The target was the proline dipeptidase PepQ from Mycoplasmoidales, or possibly a single domain of it. The site comprised an exposed strand edge, the charged loop that follows it, and a helix lying alongside.

Target sequence: MQLYEIKKSKFYSKVFEINSKAQVSKIIEDLKKQHKKASHICSAFVFRDDQGFLNSGYSDDKEPKGSAGLPLWNLISKHNLSNVLIVSIRYFGGVKLGKGPLMRAYLNSGKIALEAYLNN

Starting minibinder, 81 residues: MRIRRLDLAPDPDGGTLAAIEYEEDDPTDGGVNVMRLDPDEVAALAARVDPALIRVDRRLTTADGAFRRYSEALAERALAR

This is the structural model for those sequences.
């Protein structure tokens, strides 16, 4: 996973290739087991299913509405990606971020993971 | 899962591009699904959705375009301060 750190919060991120909602659910479930002390496991995905339908979603996982999943979702759209899930896992460092800085932190976390994915 | 908005773009060939904005039980989770439906499928879907949530948006021509439009609109709102 890629690490982004700001104001003592740590954001661990990765891009996964997926082609079904079941795969998304399995990955998130496994990450919850691996990261039991994480404050939030946020994500966004887009894929085309076997019927050709576009499926997309985002999750803030109890962060302020629109602060985590939306930045990741927009990152997928901006790069015209398909069949990917971007996950960003936050360990809260004791310093609160306002919504704007928080959205920027999730965006930066997602960018680092996406750069690593695209350079492979 | 709750439908928050249904955008429909009828096709001259008799099908319809449907963009379904949804929200999960946790309101911080949601998304958009886009599919092409035949007339019977559109009618069945529209019958289950509050009419106030249904819009015809003929600018929707592809699934990728619909997805981009939703993500840009939400990003624009978030950046507006």
């Amino acid at each position: 996973m890629q690490l982004y750190e700001i104001k003592k919060s740590k954001f661990y991120s990765k891009v996964f290739e997926i082609n079904s909602k079941a795969q998304v659910s399995k990955i998130i479930e496994d990450l919850k087991k691996q990261h039991k002390k994480a404050s939030h496991i946020c994500s966004a995905f887009v894929f085309r299913d076997d019927q050709g339908f576009l499926n997309s979603g985002y999750s803030d996982d109890k962060e302020p509405k629109g602060s985590a999943g939306l930045p990741l979702w927009n990152l997928i759209s901006k790069h015209n990606l398909s069949n990917v899930l971007i996950v960003s896992i936050r360990y809260f460092g004791g310093v609160k971020l306002g919504k704007g800085p928080l959205m920027r932190a999730y965006l930066n976390s997602g960018k680092i993971a996406l750069e690593a994915y695209l350079n492979n | 899962m709750r439908i928050r908005r249904l955008d429909l773009a009828p096709d001259p060939d008799g099908g319809t591009l449907a963009a379904i904005e949804y929200e999960e039980d946790d309101p911080t989770d949601g998304g958009v699904n886009v599919m092409r439906l035949d007339p019977d499928e559109v009618a069945a879907l529209a019958a289950r959705v509050d009419p106030a949530l249904i819009r015809v948006d003929r600018r929707l021509t592809t699934a990728d375009g619909a997805f981009r439009r939703y993500s840009e609109a939400l990003a624009e709102r978030a950046l507006a301060r």

None of these binders was made or assayed, so every structure and effect on binding is a prediction.

At the start, the binder's third strand paired with the target's edge, G30, V32 and V34 making backbone hydrogen bonds to target Y58, S56 and L54. Its second helix set F67 between the target's sheet and helix, while D64 formed a salt bridge with target R48. Each round mutated the template, meaning the best design so far.

Round 1, N33P/S71Q/A78R, ranked far lower than the starting design. Binder N33 had hydrogen-bonded to the backbone of target S56, S71 to target S77, and A78 had rested on target M103. The mutant could not be placed reliably. Proline may have distorted the pairing strand, though its effect was not isolated.

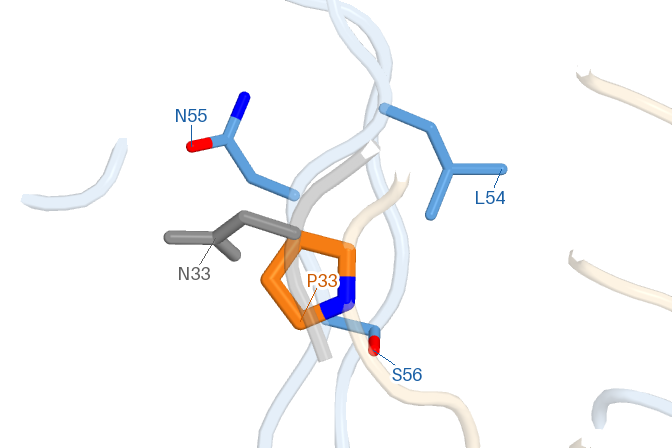
N33P overlaid on the earlier pose, with the old side chain gray, the new one orange, and target L54, N55 and S56 blue. Here and below, any dashes link polar atoms that lie close in one sampled model; the discussion ignores those that don't recur across predictions.

In round 2, V34F/R68L/A75N was predicted to diminish binding sharply. F34 kept its backbone pairing but no longer packed against target L54. L68 traded a hydrogen bond to target N80 for contact with S77, and N75 only grazed the target helix where alanine had packed, suggesting a looser fit in several places.

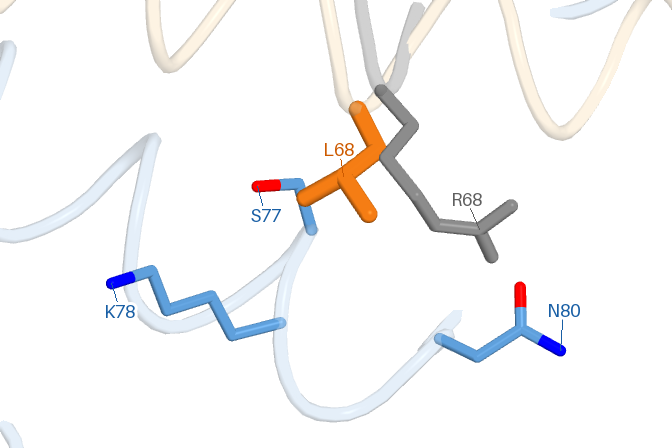
R68L beside target S77, K78 and N80.

D29H/D64E/S71M, in round 3, was computed to be strongly unfavorable. H29 kept the hydrogen bond to target S59 but lost the one to D60, and E64 preserved the salt bridge. M71 gave up its bond to target S77 and lay against L70 and W73. Binder V34 and F67 also lost some packing, so the longer side chains may have unsettled their neighbors.

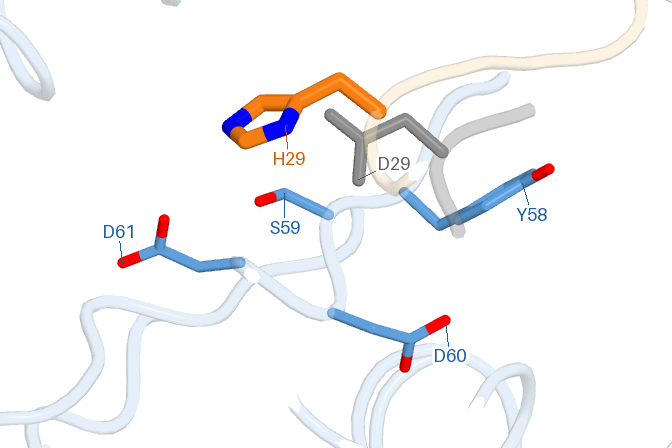
D29H with target Y58, S59, D60 and D61.

Round 4 tried Y22D/D64M, which was predicted to be very harmful. It removed both the tyrosine that bonded to the backbone of target S56 and the charge that paired with target R48. Either loss could have mattered, but no dependable pose emerged.

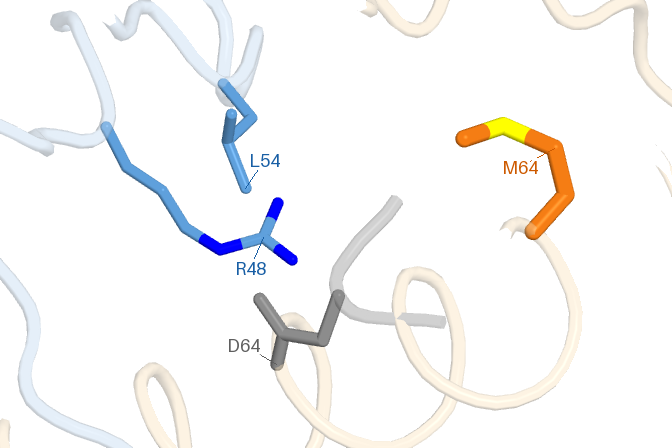
D64M overlaid on the earlier pose, near target R48 and L54.

With D26N/S71P, round 5 ranked far lower. Neutral N26 lost the salt bridge to target K62, while P71 touched target W73 and N74 without bonding to S77. A proline within the binder's helix probably also strained its backbone.

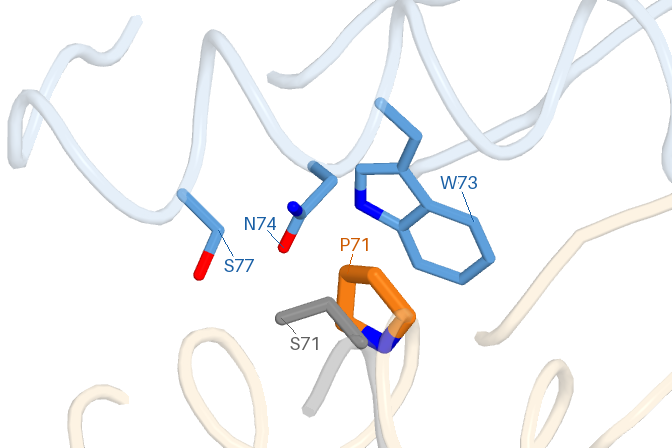
S71P with target W73, N74 and S77.

In round 6, D29V/A63M was predicted to boost binding, and it became the template. V29 shed the aspartate's hydrogen bonds but stayed against target S59. Where A63 had reached only target L54, methionine extended to R48 and F53 as well. Valine's preference for strands and methionine's broader packing could each have contributed.

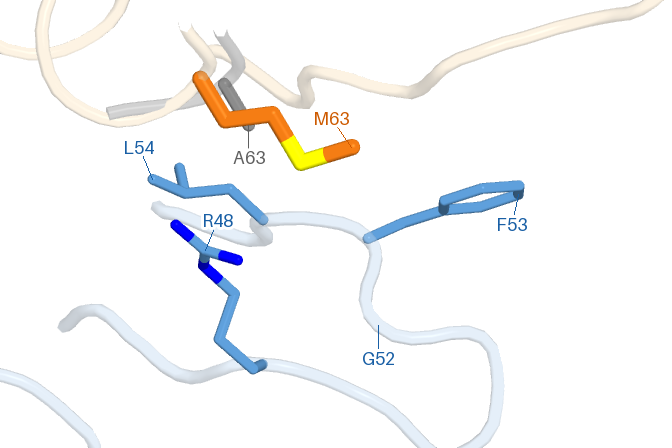
A63M with target R48, G52, F53 and L54.

Round 7, Y22Q/E24D/F67Y, was computed to be highly unfavorable. Q22 lost the bond to target S56, and position 24, already marginal, fell out of contact. Y67 gained a hydrogen bond to target W73 but left I76, perhaps because a hydroxyl fitted poorly in this largely nonpolar pocket.

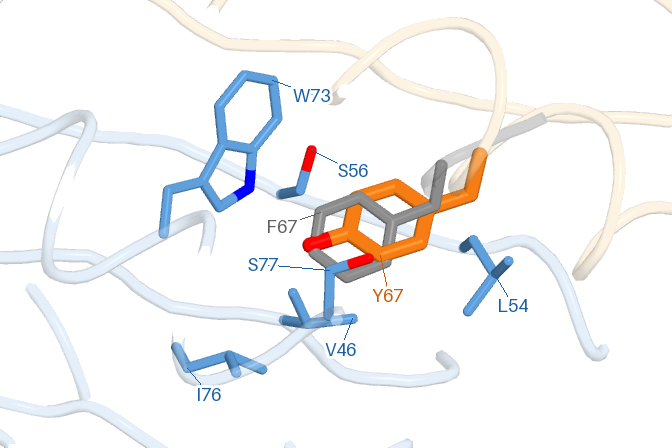
F67Y among target V46, L54, S56, W73, I76 and S77.

M63S/L74A/A78R ranked lower in round 8. Serine surrendered most of the methionine's packing, and A74 no longer reached target L70 and W73. Binder A78, which in this template lay by target G66 and K99, became an arginine that bridged to target D60 and packed along L70 and the like-charged K65.

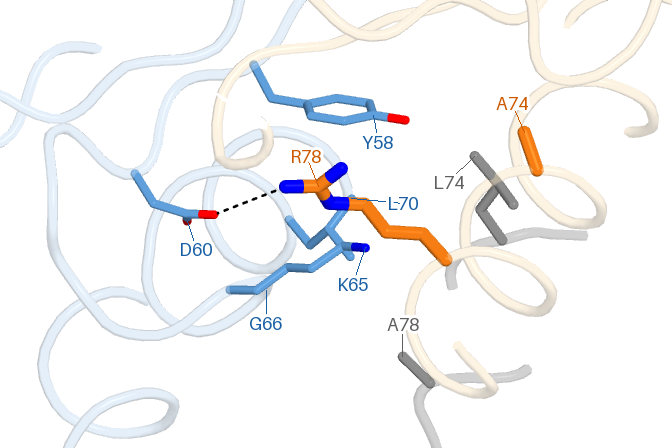
A78R and L74A near target Y58, D60, K65 and L70, with the old binder overlaid on the new pose.

Round 9, L60P/L74A/A78R, ranked higher, and all three mutations were carried forward. A74 again lost its contacts, while R78 bridged to target D60 and lay across Y58, K65 and L70. Binder position 60, in a loop, made no lasting contact before or after. The contrast with round 8 pointed to keeping M63, stiffening the loop with proline, or both.

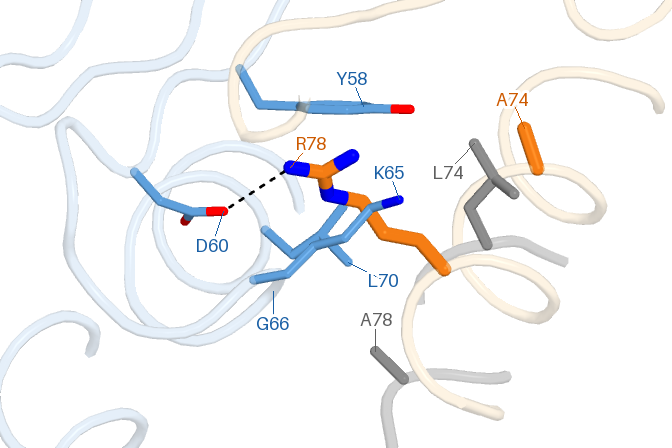
A78R and L74A beside target Y58, D60, K65 and L70, with the old binder superposed on the new pose.

In round 10, G31N/M63E was predicted to be severely harmful. G31 had sat just off target S56 through Y58, and M63 had covered target F53 and L54. No trustworthy pose was found, but crowding at the paired strands and a charge on a nonpolar patch were both plausible causes.

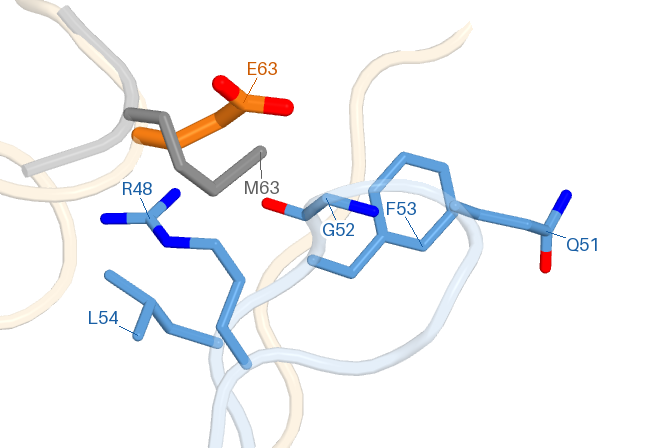
M63E overlaid on the earlier pose, near target R48, F53 and L54.

P12E/A75I/R81Q, in round 11, was predicted to be helpful and became the new template. A75 had touched only target W73, whereas isoleucine spanned L70, W73 and N74. Elsewhere, binder R36 met target F53 and binder R68 regained its bond to target N80. Neither E12 nor Q81 held a contact, making I75 the likeliest contributor, though it was not tried alone.

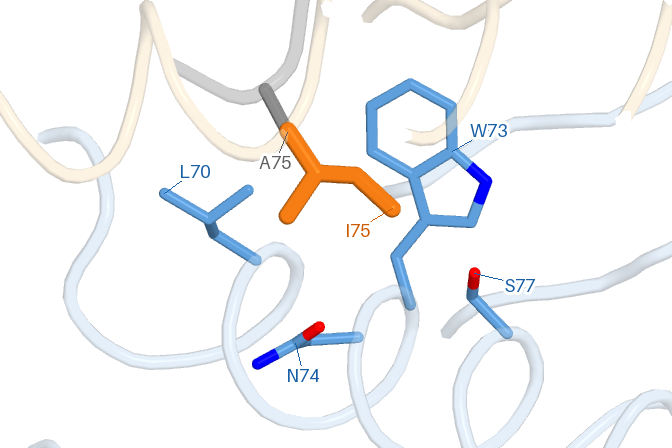
A75I with target L70, W73, N74 and S77.

Round 12 brought V34I/D64Y/I75V, computed to be unfavorable. I34 packed against target L54, and Y64 exchanged the salt bridge for packing and hydrogen bonds around target I76, S77, N80 and L81. V75 lost target W73, and binder R78 left target Y58. The new contacts apparently did not repay those losses.

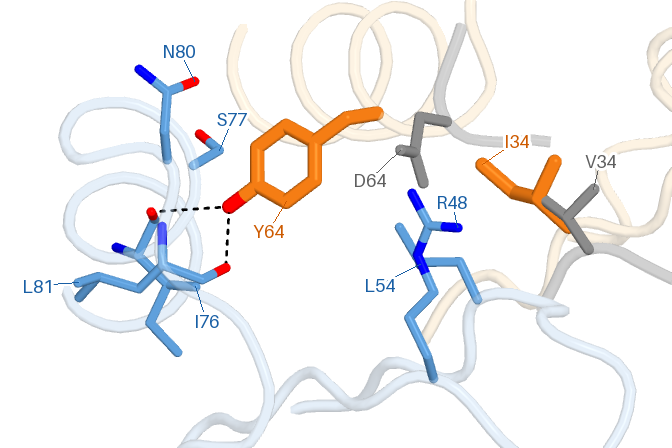
D64Y and V34I with target R48, L54, I76, S77, N80 and L81.

In round 13, M35L/I75L was predicted to diminish binding. L35 still lay on target F53, but L75 retained only target N74, and binder R78 again left target Y58. Together with the valine result, this suggested that isoleucine's particular length and branching suited the target helix.

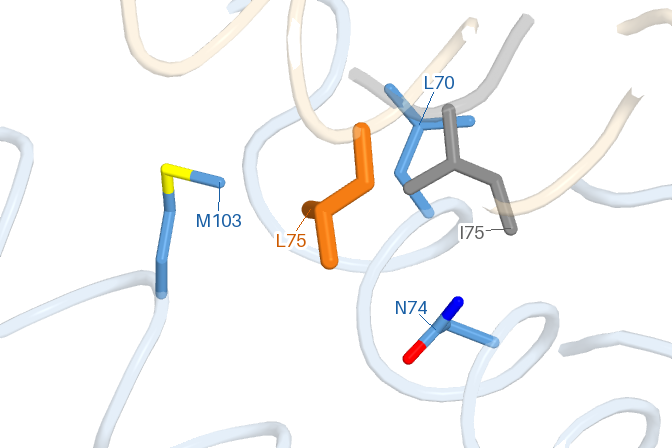
I75L near target L70, N74 and M103, with the old binder overlaid on the new pose.

V29L/V32L/N33L ranked far lower in round 14. The leucines preserved packing on target S59, W73 and N55, respectively. Although backbone pairing survived, the additional hydrogen bonds from positions 32 and 33 to target S56 disappeared. Leucine also favors strands less than valine does, which may have added to the cost.

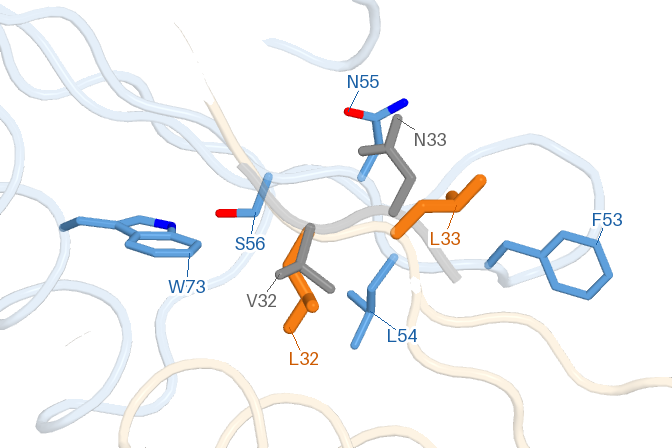
V32L and N33L with target F53, L54, N55, S56 and W73.

Round 15, G31A/N33Y/R78Y, was computed to be very unfavorable. A31 made only glancing contact, Y33 bonded to target D49 instead of S56, and Y78 bonded to target D60 and K65 but left L70. The whole binder shifted, breaking its T28 backbone pairing with target D60 and its E23 salt bridge with target K65. Extra bulk on the strand may have driven the move.

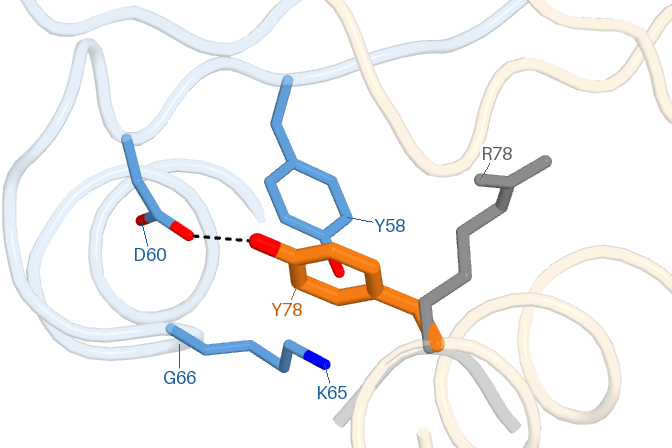
R78Y near target Y58, D60, K65 and G66, with the old binder overlaid on the new pose.

In round 16, P27R/F67I/R78F was predicted to weaken binding greatly. R27 found no partner where proline had brushed target K65. I67 no longer reached target V46, and F78 kept neither the hydrogen bond to target Y58 nor the packing on Y58 and L70, resting on K65 instead. A less well filled pocket and lost polar contacts were likely costs.

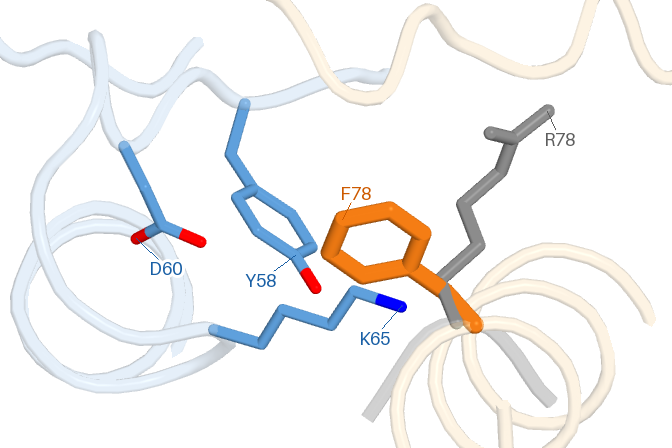
R78F near target Y58, D60 and K65, with the old binder overlaid on the new pose.

The best design was therefore the round 11 template, carrying P12E/D29V/L60P/A63M/L74A/A75I/A78R/R81Q. It ranked far higher than the start, and its interface was predicted with confidence.

Final sequence: MRIRRLDLAPDEDGGTLAAIEYEEDDPTVGGVNVMRLDPDEVAALAARVDPALIRVDRRPTTMDGAFRRYSEAAIERRLAQ

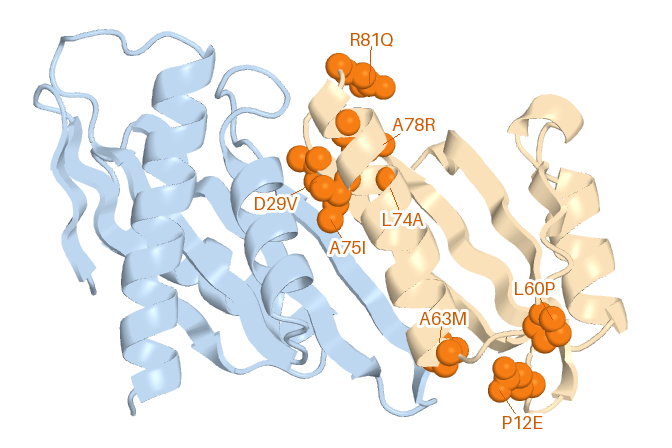
The final complex, with the target pale blue, the binder pale orange, and side chains that differ from the start as orange spheres.

Overall, the predictions favored a binder that paired its backbone with target L54 through D60, using T28, G30, V32 and V34, with Y22 and N33 adding hydrogen bonds to target S56. From the binder's helix, they favored well-fitted nonpolar side chains: methionine at 63 over target F53 and L54, phenylalanine at 67 reaching target V46, and isoleucine at 75 across target L70, W73 and N74. Polar partners surrounded these, with binder E23, D64, R68 and R78 meeting target K65, R48, N80 and Y58, respectively.

Because mutations always came in groups, the warnings are tentative. The predictions disfavored designs with proline inside the pairing strand or the contacting helix, larger residues at binder positions 31 to 33, a polar residue at 63, or replacements for Y22, D64 and F67.